User: An exposed phenylalanine sits on a loop of my target, a flavin reductase family protein from Chloroflexota. How do mutations in a 63-residue minibinder fare against this site?

Target: MDSQVFKNIMSRWLTGISVITTNYEGEIQGFTANSFASVSIDPFLISMSVGKTLYAGDLIQKSGTFAINILTKDQAEWGKLFAGFYSDRENRFENIVYSTTKSGNPILPGVFAWMDCRIYQTVDVGASTLILGEVTDGSFSVEGEPLAYFHRQWGHFVADE

Starting binder: MLEQIRDKTWRKRFLELVERGASEEELREFVERYKGMRKGQITRFALLHGTDEELERPRAYMR

Structure prediction before any mutation:
């Protein structure tokens, strides 16, 4: 199967958008991910897939912890910023006044929800690492709308009547 | 060496190492780690979903 066919198939799968953050010895990193999935409710496990060449992925493994920042519809610029499309951006956190989890991981202001995780297990999956995280803390907003990503477009959710 | 680091946080960390008496070798290793960090910024999200235009041309950050 041609890789372009695979990418086109995946573009039809509607997702939310998250920014994954981590802290190792005072160094913070963040990156956009939409591979996030709920895996288990006992224990509370999530999964995400991280490219092996991503520096922040190496930092997560050193830290042993990370946070998941689920973005609102008004936060698409963060989704773009942390995706790596702005390769000349020196410090992605420069203009963001973030708080931190108990593990020290950045929480972006006003996110729709967040979770703090510790690594439960990792699995080598070729060009990526599948990371299972055990959820240790989190919060959510009772109001707001999720940032959506569909067909390479940034949008929001409109429920059927 | 400091001129090779554009990131304000990494520049501050470099200067802290200098103040603590870090060797020239230690400072060079720090700069190489920064360069490695800069090279490893493209995400799986970008590789899977990015258009050819988004992936192949230099990007200007919108002001």
């Amino acid at each position: 199967m041609d890789s372009q066919v695979f990418k086109n198939i995946m573009s039809r799968w509607l997702t939310g958008i998250s920014v994954i953050t981590t802290n190792y010895e005072g160094e913070i990193q963040g990156f956009t991910a939409n591979s996030f999935a709920s895996v288990s409710i006992d224990p509370f496990l999530i999964s995400m897939s991280v490219g092996k060449t991503l520096y922040a992925g190496d930092l997560i493994q050193k830290s042993g912890t990370f946070a998941i920042n689920i973005l609102t519809k008004d936060q698409a610029e963060w989704g773009k910023l942390f995706a790596g499309f702005y390769s000349d951006r020196e410090n992605r956190f420069e203009n963001i006044v973030y708080s931190t989890t108990k593990s020290g991981n950045p929480i972006l202001p006003g996110v729709f929800a967040w979770m703090d995780c510790r690594i439960y297990q990792t699995v080598d999956v070729g060009a990526s690492t599948l990371i299972l995280g055990e959820v240790t803390d989190g919060s959510f907003s009772v109001e707001g709308e999720p940032l959506a990503y569909f067909h390479r477009q940034w949008g929001h959710f409109v429920a059927d009547e | 060496m400091l001129e090779q680091i554009r990131d304000k946080t990494w520049r501050k960390r470099f200067l802290e190492l200098v103040e603590r008496g870090a060797s020239e070798e230690e400072l060079r290793e720090f700069v190489e780690r920064y360069k490695g960090m800069r090279k490893g910024q493209i995400t799986r999200f970008a590789l899977l979903h990015g258009t050819d235009e988004e992936l192949e041309r230099p990007r200007a950050y919108m002001r």

Reply: Every structure and outcome here is computed, so the verdicts reflect predicted interfaces and not measured affinities. That phenylalanine is the target's Phe85, which the binder's Phe45, Ala46 and Glu54 all touch. Each mutant is compared with the reference, the best design so far, initially the starting binder.

User: What happens with Q41D/R44F?

Reply: Predicted affinity decreases sharply. In the reference, the binder's loop residue Gln41 hydrogen-bonds to target Arg92, and Arg44 in helix 3 to target Ser49. Aspartate has less reach, and phenylalanine's ring cannot donate a hydrogen bond. Either could matter, but the mutant has no reliable placement to inspect.

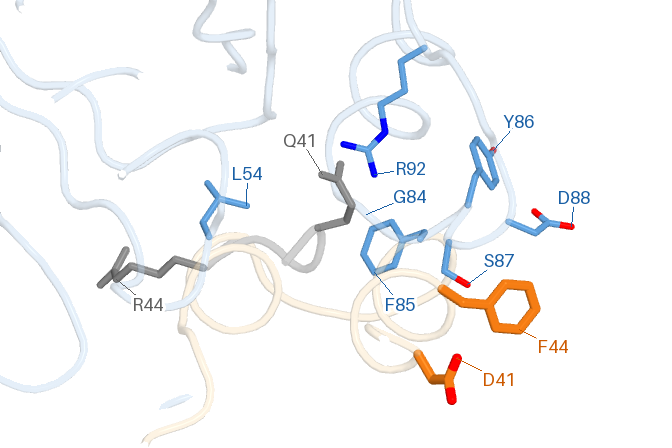
Q41D/R44F on the reference pose near target Leu54, Phe85 and Arg92, with old side chains gray, new ones orange and target residues blue. In every panel, a dashed line is a polar contact in that particular model; the text counts only contacts that most of the models share.

User: And W10F/R33F/R44M?

Reply: The modelled interaction gets much weaker, and the binder's position becomes uncertain. Binder Trp10 in helix 1 lay against target Glu27, while Arg33 in helix 2 formed a salt bridge with Glu27 and a hydrogen bond to target Tyr55. Replacing both arginines with nonpolar residues plausibly costs those bonds and the one to target Ser49.

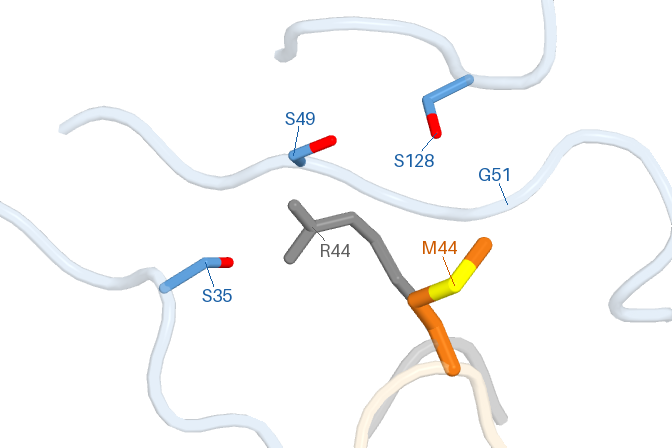
R44M beside target Ser35, Ser49, Gly51 and Ser128.

User: What about R44Q/T51A?

Reply: It is less likely to bind, by the model, with no dependable pose. The binder's loop residue Thr51 only grazed target Arg152, so suspicion falls on losing Arg44. Glutamine can hydrogen-bond, but may lack the length or charge that suits the area around target Ser49.

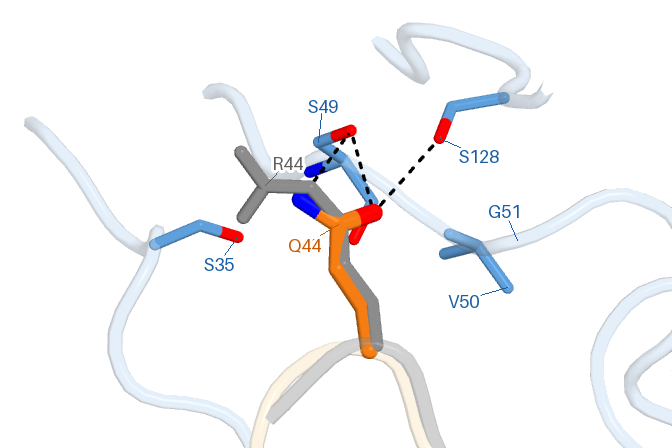
R44Q with target Ser49, Val50, Gly51 and Ser128.

User: How does R33A/Q41M/F45L fare?

Reply: It is predicted to be severely damaging. Binder Phe45, in helix 3, fills a pocket lined by target Ile17, Thr32, Asn34, Ala83, Phe85, Tyr149 and Trp154. Leucine may underfill it, but the polar bonds of binder Arg33 and Gln41 go too, and no convincing complex emerges to apportion blame.

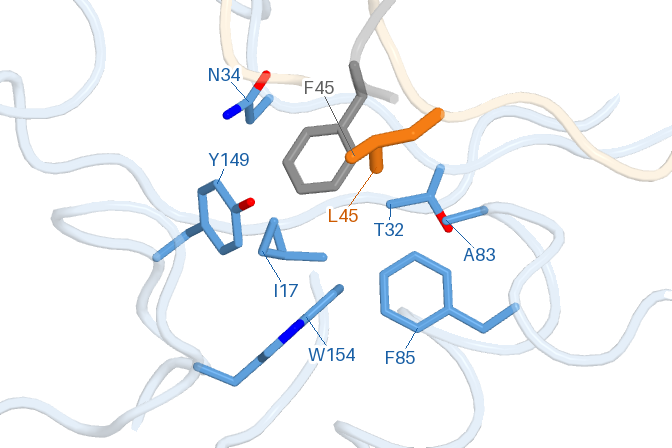
F45L among target Ile17, Phe85, Tyr149 and Trp154.

User: What does E54W/A60K do in helix 4?

Reply: Predicted affinity decreases steeply, and the model cannot settle on a placement. Binder Glu54 rested against target Phe85, whereas Ala60 had no consistent partner. Tryptophan might seem a natural neighbour for an aromatic ring, but its bulk could disturb the fit.

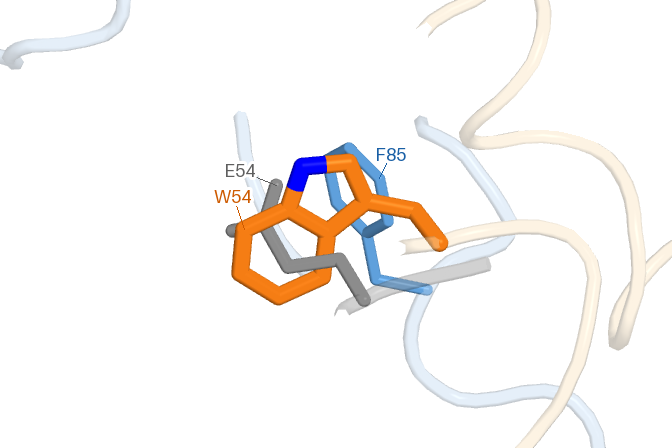
E54W on the reference pose beside target Phe85.

User: And G36R/T43S?

Reply: The modelled interaction gets stronger, making this the reference. In the binder's loop, Thr43 touched target Phe31 and Ala83 and hydrogen-bonded to Ala83's backbone. Ser43 gives up Phe31, keeps the rest and adds a backbone-to-backbone bond with Ala83. Binder Ala46 now also packs against target Ala83, and binder Arg33 against target Tyr55.

The smaller serine may let the loop sit closer. Arg36, replacing a binder glycine with no steady partner, lies near the like-charged target Lys62, though it could stabilise helix 2. Neither mutation can be credited alone.

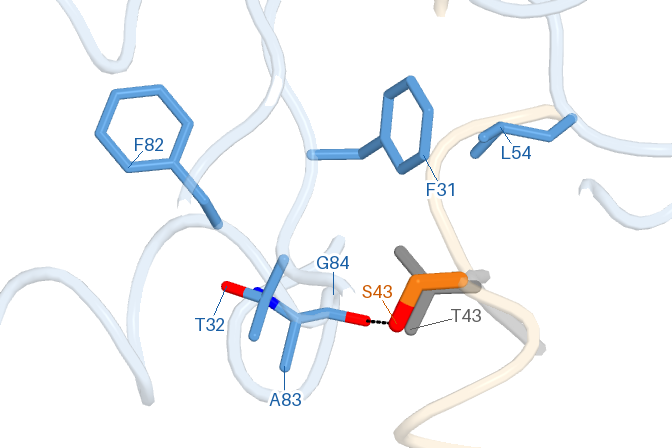
T43S near target Phe31, Thr32 and Ala83.

User: What follows from A46W/H49F/E54I?

Reply: This mutant is far less likely to bind, by the model, and its pose is unresolved. Binder Ala46 fitted against target Ala83 and Phe85, where tryptophan may be too large. Binder His49, also in helix 3, lay against target Tyr149 and hydrogen-bonded to target Asn34, a bond phenylalanine cannot make. The contact of binder Glu54 with target Phe85 is altered too.

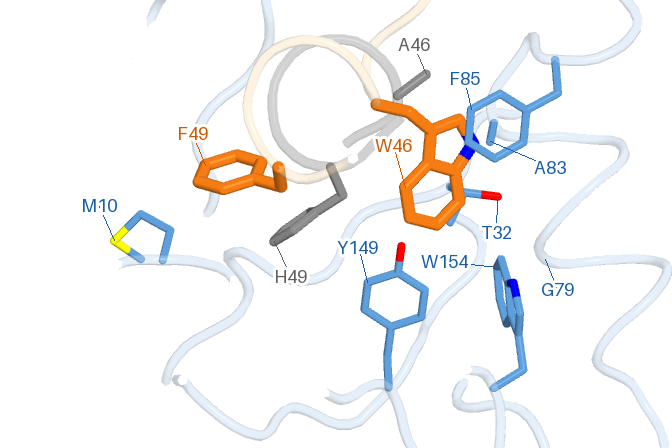
H49F and A46W on the reference pose near target Ala83, Phe85, Tyr149 and Trp154.

User: How about D7G/R38K/P58I?

Reply: It is predicted to be advantageous and becomes the reference, with a shifted pose. In helix 4, binder Pro58 only brushed target Ser87, whereas Ile58 packs against target Gly84 and Phe85, a sensible setting for a hydrophobic side chain. Binder Asp7 skimmed target Glu90 and Asn91; the flexible Gly7 makes a backbone hydrogen bond with target Phe93. Binder Leu2 and Ile5 also reach target Ser99 and Tyr98, respectively.

These gains apparently outweigh the losses. Binder Lys38 keeps none of Arg38's contacts, including a salt bridge to target Glu90, and binder Ser43 leaves target Ala83.

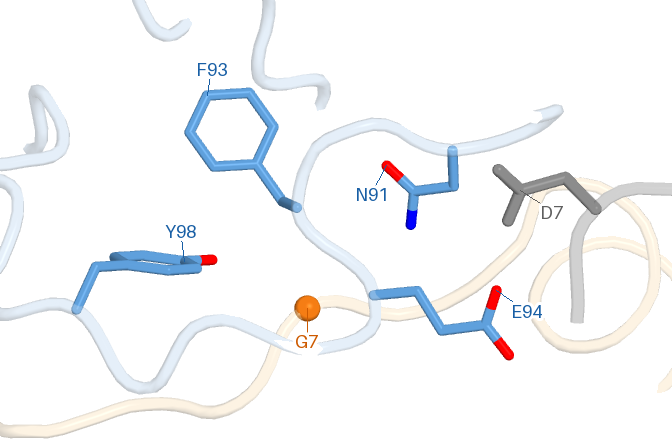
D7G, with the old binder laid onto the new pose, near target Asn91, Phe93 and Tyr98.

User: What is the result of S43D/E54I?

Reply: Predicted affinity decreases greatly, leaving no trustworthy pose. Binder Ser43 now rests against target Leu54, an unwelcoming neighbour for aspartate's charge. Binder Glu54, beside target Phe85, is also replaced, so the cause is ambiguous.

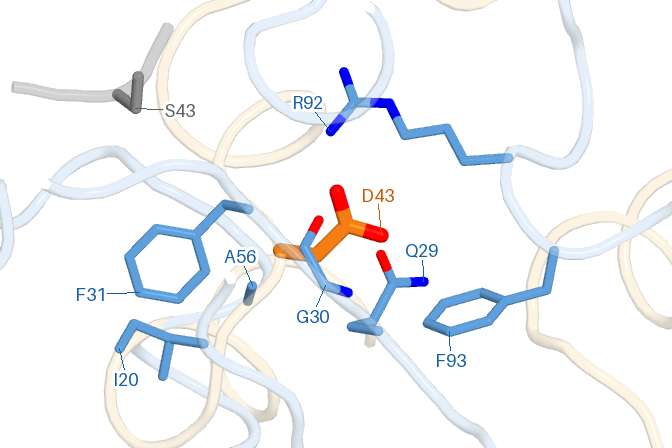
S43D on the reference pose near target Gln29, Phe31 and Arg92.

User: And E3T/E54V?

Reply: The modelled interaction gets far weaker, and the docking is uncertain. Binder Glu3, in the opening loop, bonded to target Thr100 through its backbone, which threonine could also do. That points tentatively to binder position 54, where valine is shorter than glutamate and less suited to a helix.

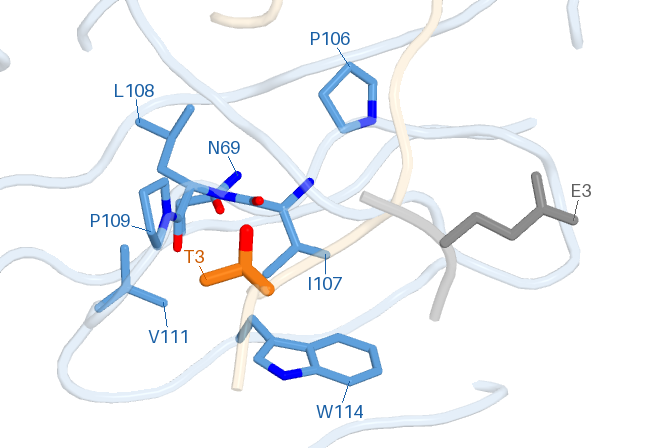
E3T on the reference pose near target Ile107, Leu108 and Trp114.

User: What about E3N/E54K?

Reply: This pair is predicted to be heavily damaging, again without a credible pose. Asparagine could keep the backbone bond to target Thr100, and lysine offers a long chain to target Phe85 but reverses the charge. Bulky, branched and positive replacements for binder Glu54 have all fared poorly, suggesting glutamate itself matters, although each came with other mutations.

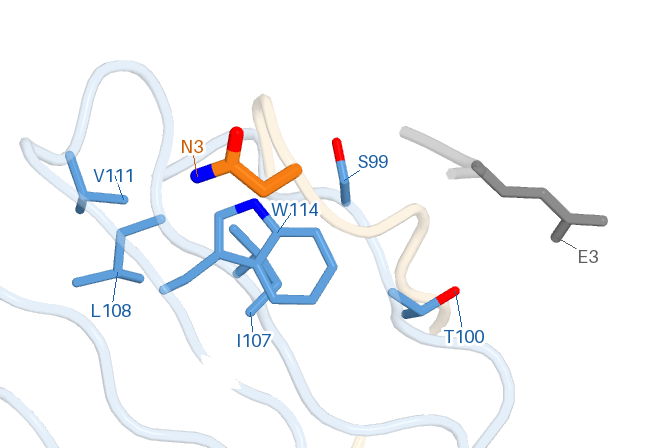
E3N on the reference pose near target Ser99, Thr100 and Ile107.

User: How does I42Y/F45L/L48E turn out?

Reply: By the model, it is much less likely to bind, and no clear arrangement forms. Binder Leu48 in helix 3 packed against target Phe6, Lys7 and Met10, a largely greasy surface that probably disfavours glutamate. Binder Phe45 also loses its ring, while tyrosine enlarges loop residue Ile42, which scarcely met target Thr53 and Leu54.

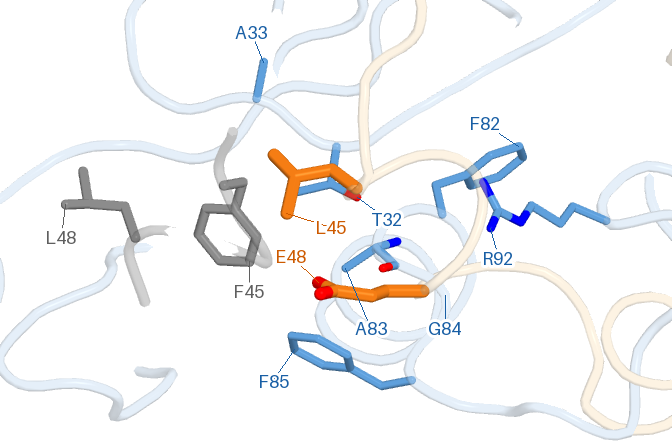
F45L and L48E on the reference pose, with target Thr32, Ala83 and Phe85.

User: What happens with G7D/K8R?

Reply: Predicted affinity increases, and this mutant is the new reference. In helix 1, binder Lys8 made a backbone hydrogen bond to target Asn91; Arg8 instead forms salt bridges with target Glu90 and Glu94. Binder Thr9 now bonds to Asn91, and binder Tyr61 packs against target Arg89.

The restored binder Asp7 gives up the bond to target Phe93 and sits near the like-charged Glu90, while binder Leu2 and Ile5 lose their contacts. Arginine's pairing with the acidic patch is therefore the likelier source of the gain.

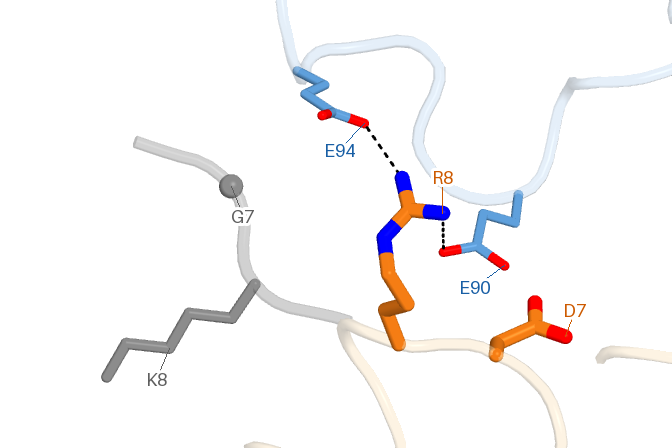
G7D/K8R, with the old binder laid onto the new pose, beside target Glu90 and Glu94.

User: And R36Q/Q41E?

Reply: The modelled interaction gets markedly weaker. Locally, things look attractive: binder Gln36 removes the like-charge pairing with target Lys62 and packs on target Tyr55, and binder Glu41 turns a faint contact with target Arg92 into a salt bridge. Elsewhere, binder Arg8 loses target Glu90, and binder Arg44 loses target Gly51. The contacts do not fully explain so large a drop.

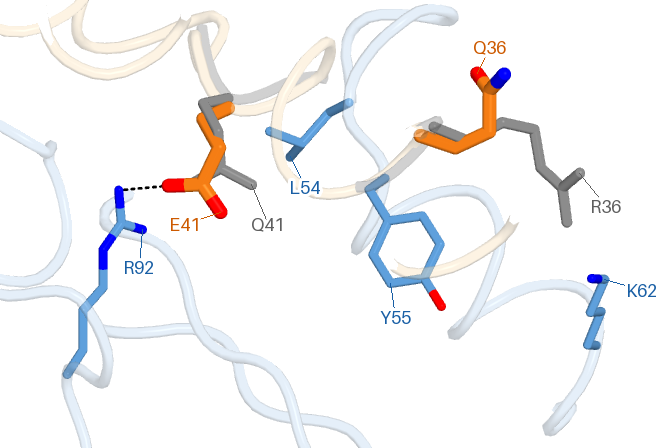
Q41E/R36Q with target Leu54, Tyr55, Lys62 and Arg92.

User: What does F45I/A46V do?

Reply: Predicted affinity decreases substantially. Of the pocket that binder Phe45 filled, Ile45 reaches only target Asn34 and Tyr149, suggesting that a smaller aliphatic side chain cannot replace the ring. Binder Val46 adds target Ala83 to its Phe85 contact, and binder Gln41 and Ser43 gain bonds, but Arg8 loses its salt bridges and Thr9 its bond to target Asn91.

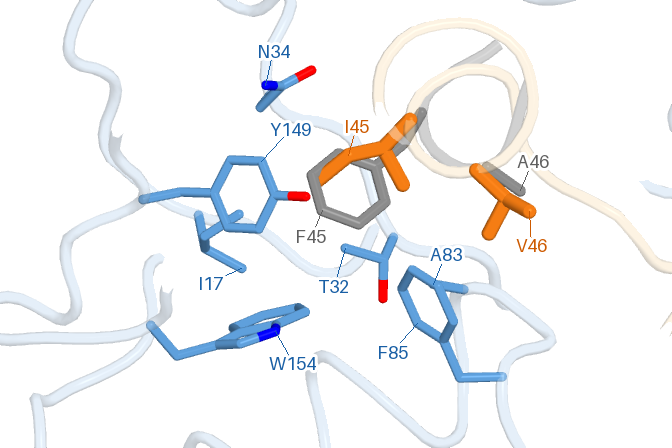
F45I/A46V among target Asn34, Ala83, Phe85, Tyr149 and Trp154.

User: How about L48Y/Y61T?

Reply: It is predicted to be damaging. Binder Tyr48 retains leucine's contacts with target Phe6 and Met10 but loses Lys7. In helix 4, binder Thr61 touches target Ser87, where Tyr61 lay against target Arg89. Poorer packing at either spot may outweigh the hydrogen bonds that binder Arg44 gains to target Ser49 and Ser128.

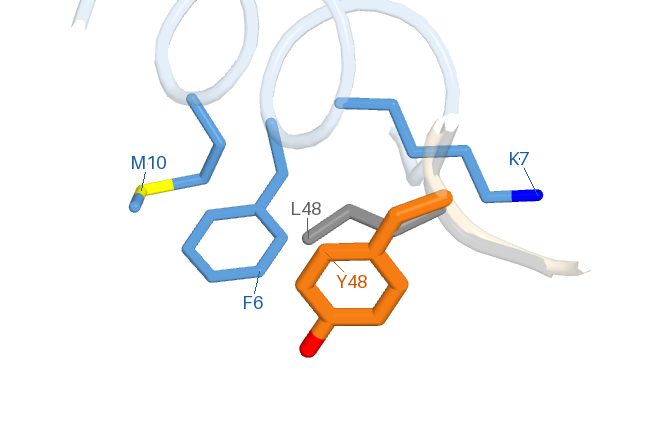
L48Y against target Phe6, Lys7 and Met10.

User: And D7E/F45L?

Reply: The mutant is far less likely to bind, by the model, and cannot be placed with confidence. Glutamate preserves the negative charge of binder Asp7 near target Glu90, so the smaller leucine in the Phe45 pocket is the more plausible cause.

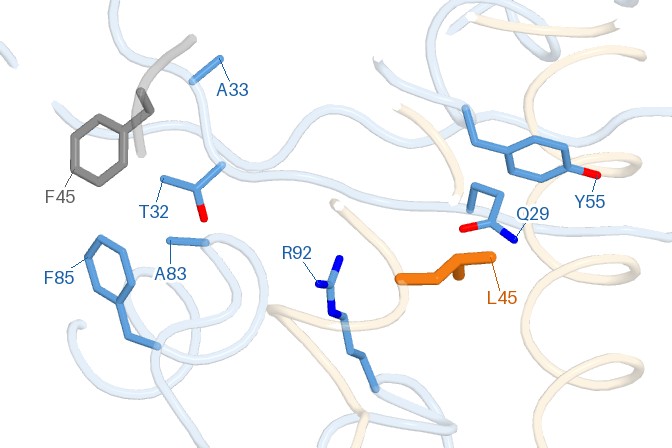
F45L on the reference pose, with target Thr32, Ala83 and Phe85.

User: What about T9E/F45V?

Reply: The modelled interaction gets much weaker, with no well-defined pose. Valine would fill even less of the pocket around binder Phe45. Glutamate also replaces binder Thr9, which bonded to target Asn91, and may be repelled by the target's nearby acidic residues.

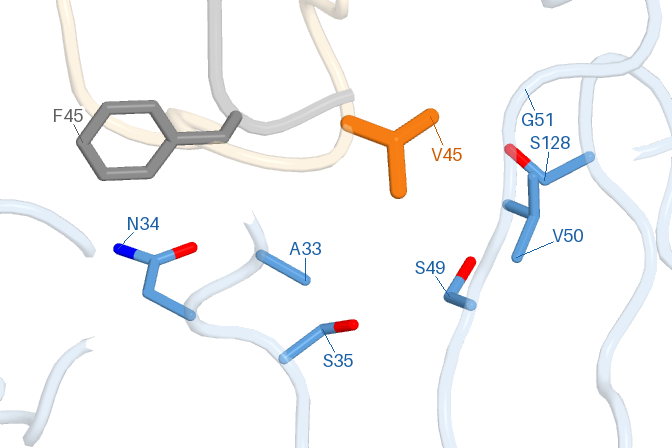
F45V with target Asn34, Ser35 and Ser49.

User: Which design is best overall?

Reply: The G7D/K8R mutant. Relative to the start it carries K8R/G36R/R38K/T43S/P58I, with Asp7 restored. Its predicted affinity is far higher, and its modelled interface is confident.

Final binder: MLEQIRDRTWRKRFLELVERGASEEELREFVERYKRMKKGQISRFALLHGTDEELERIRAYMR

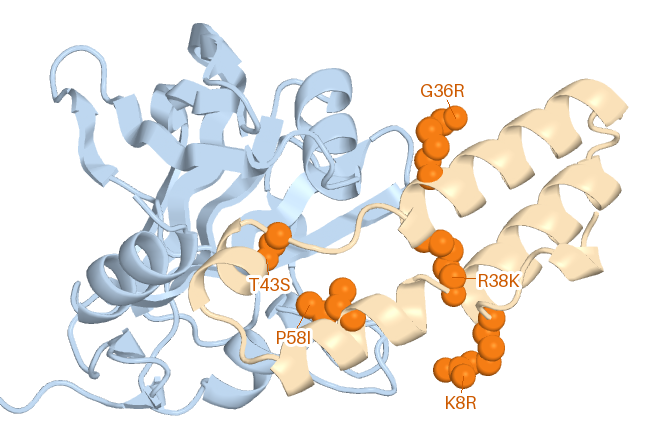
The final complex, with the target pale blue, the binder pale orange and side chains that differ from the start as orange spheres.

User: What does this target want from a binder?

Reply: The predictions favor an interface centred on binder helix 3: aromatic Phe45 in the pocket bounded by target Phe85, Tyr149 and Trp154, small Ala46 beside it, Leu48 against target Phe6 and Met10, His49 bonding to target Asn34, and Arg44 along target Ser49 to Gly51.

Around that core, they favor binder Glu54 and hydrophobic Ile58 against target Phe85, Tyr61 against target Arg89, a small neutral Ser43, and Arg8 facing target Glu90 and Glu94.

They disfavor smaller aliphatic residues at binder position 45, replacing Arg44 or Glu54, and acidic residues at binder positions 41, 43 and 48. Since every mutant combined mutations, these preferences are inferences, best supported at the repeatedly varied positions 44, 45 and 54.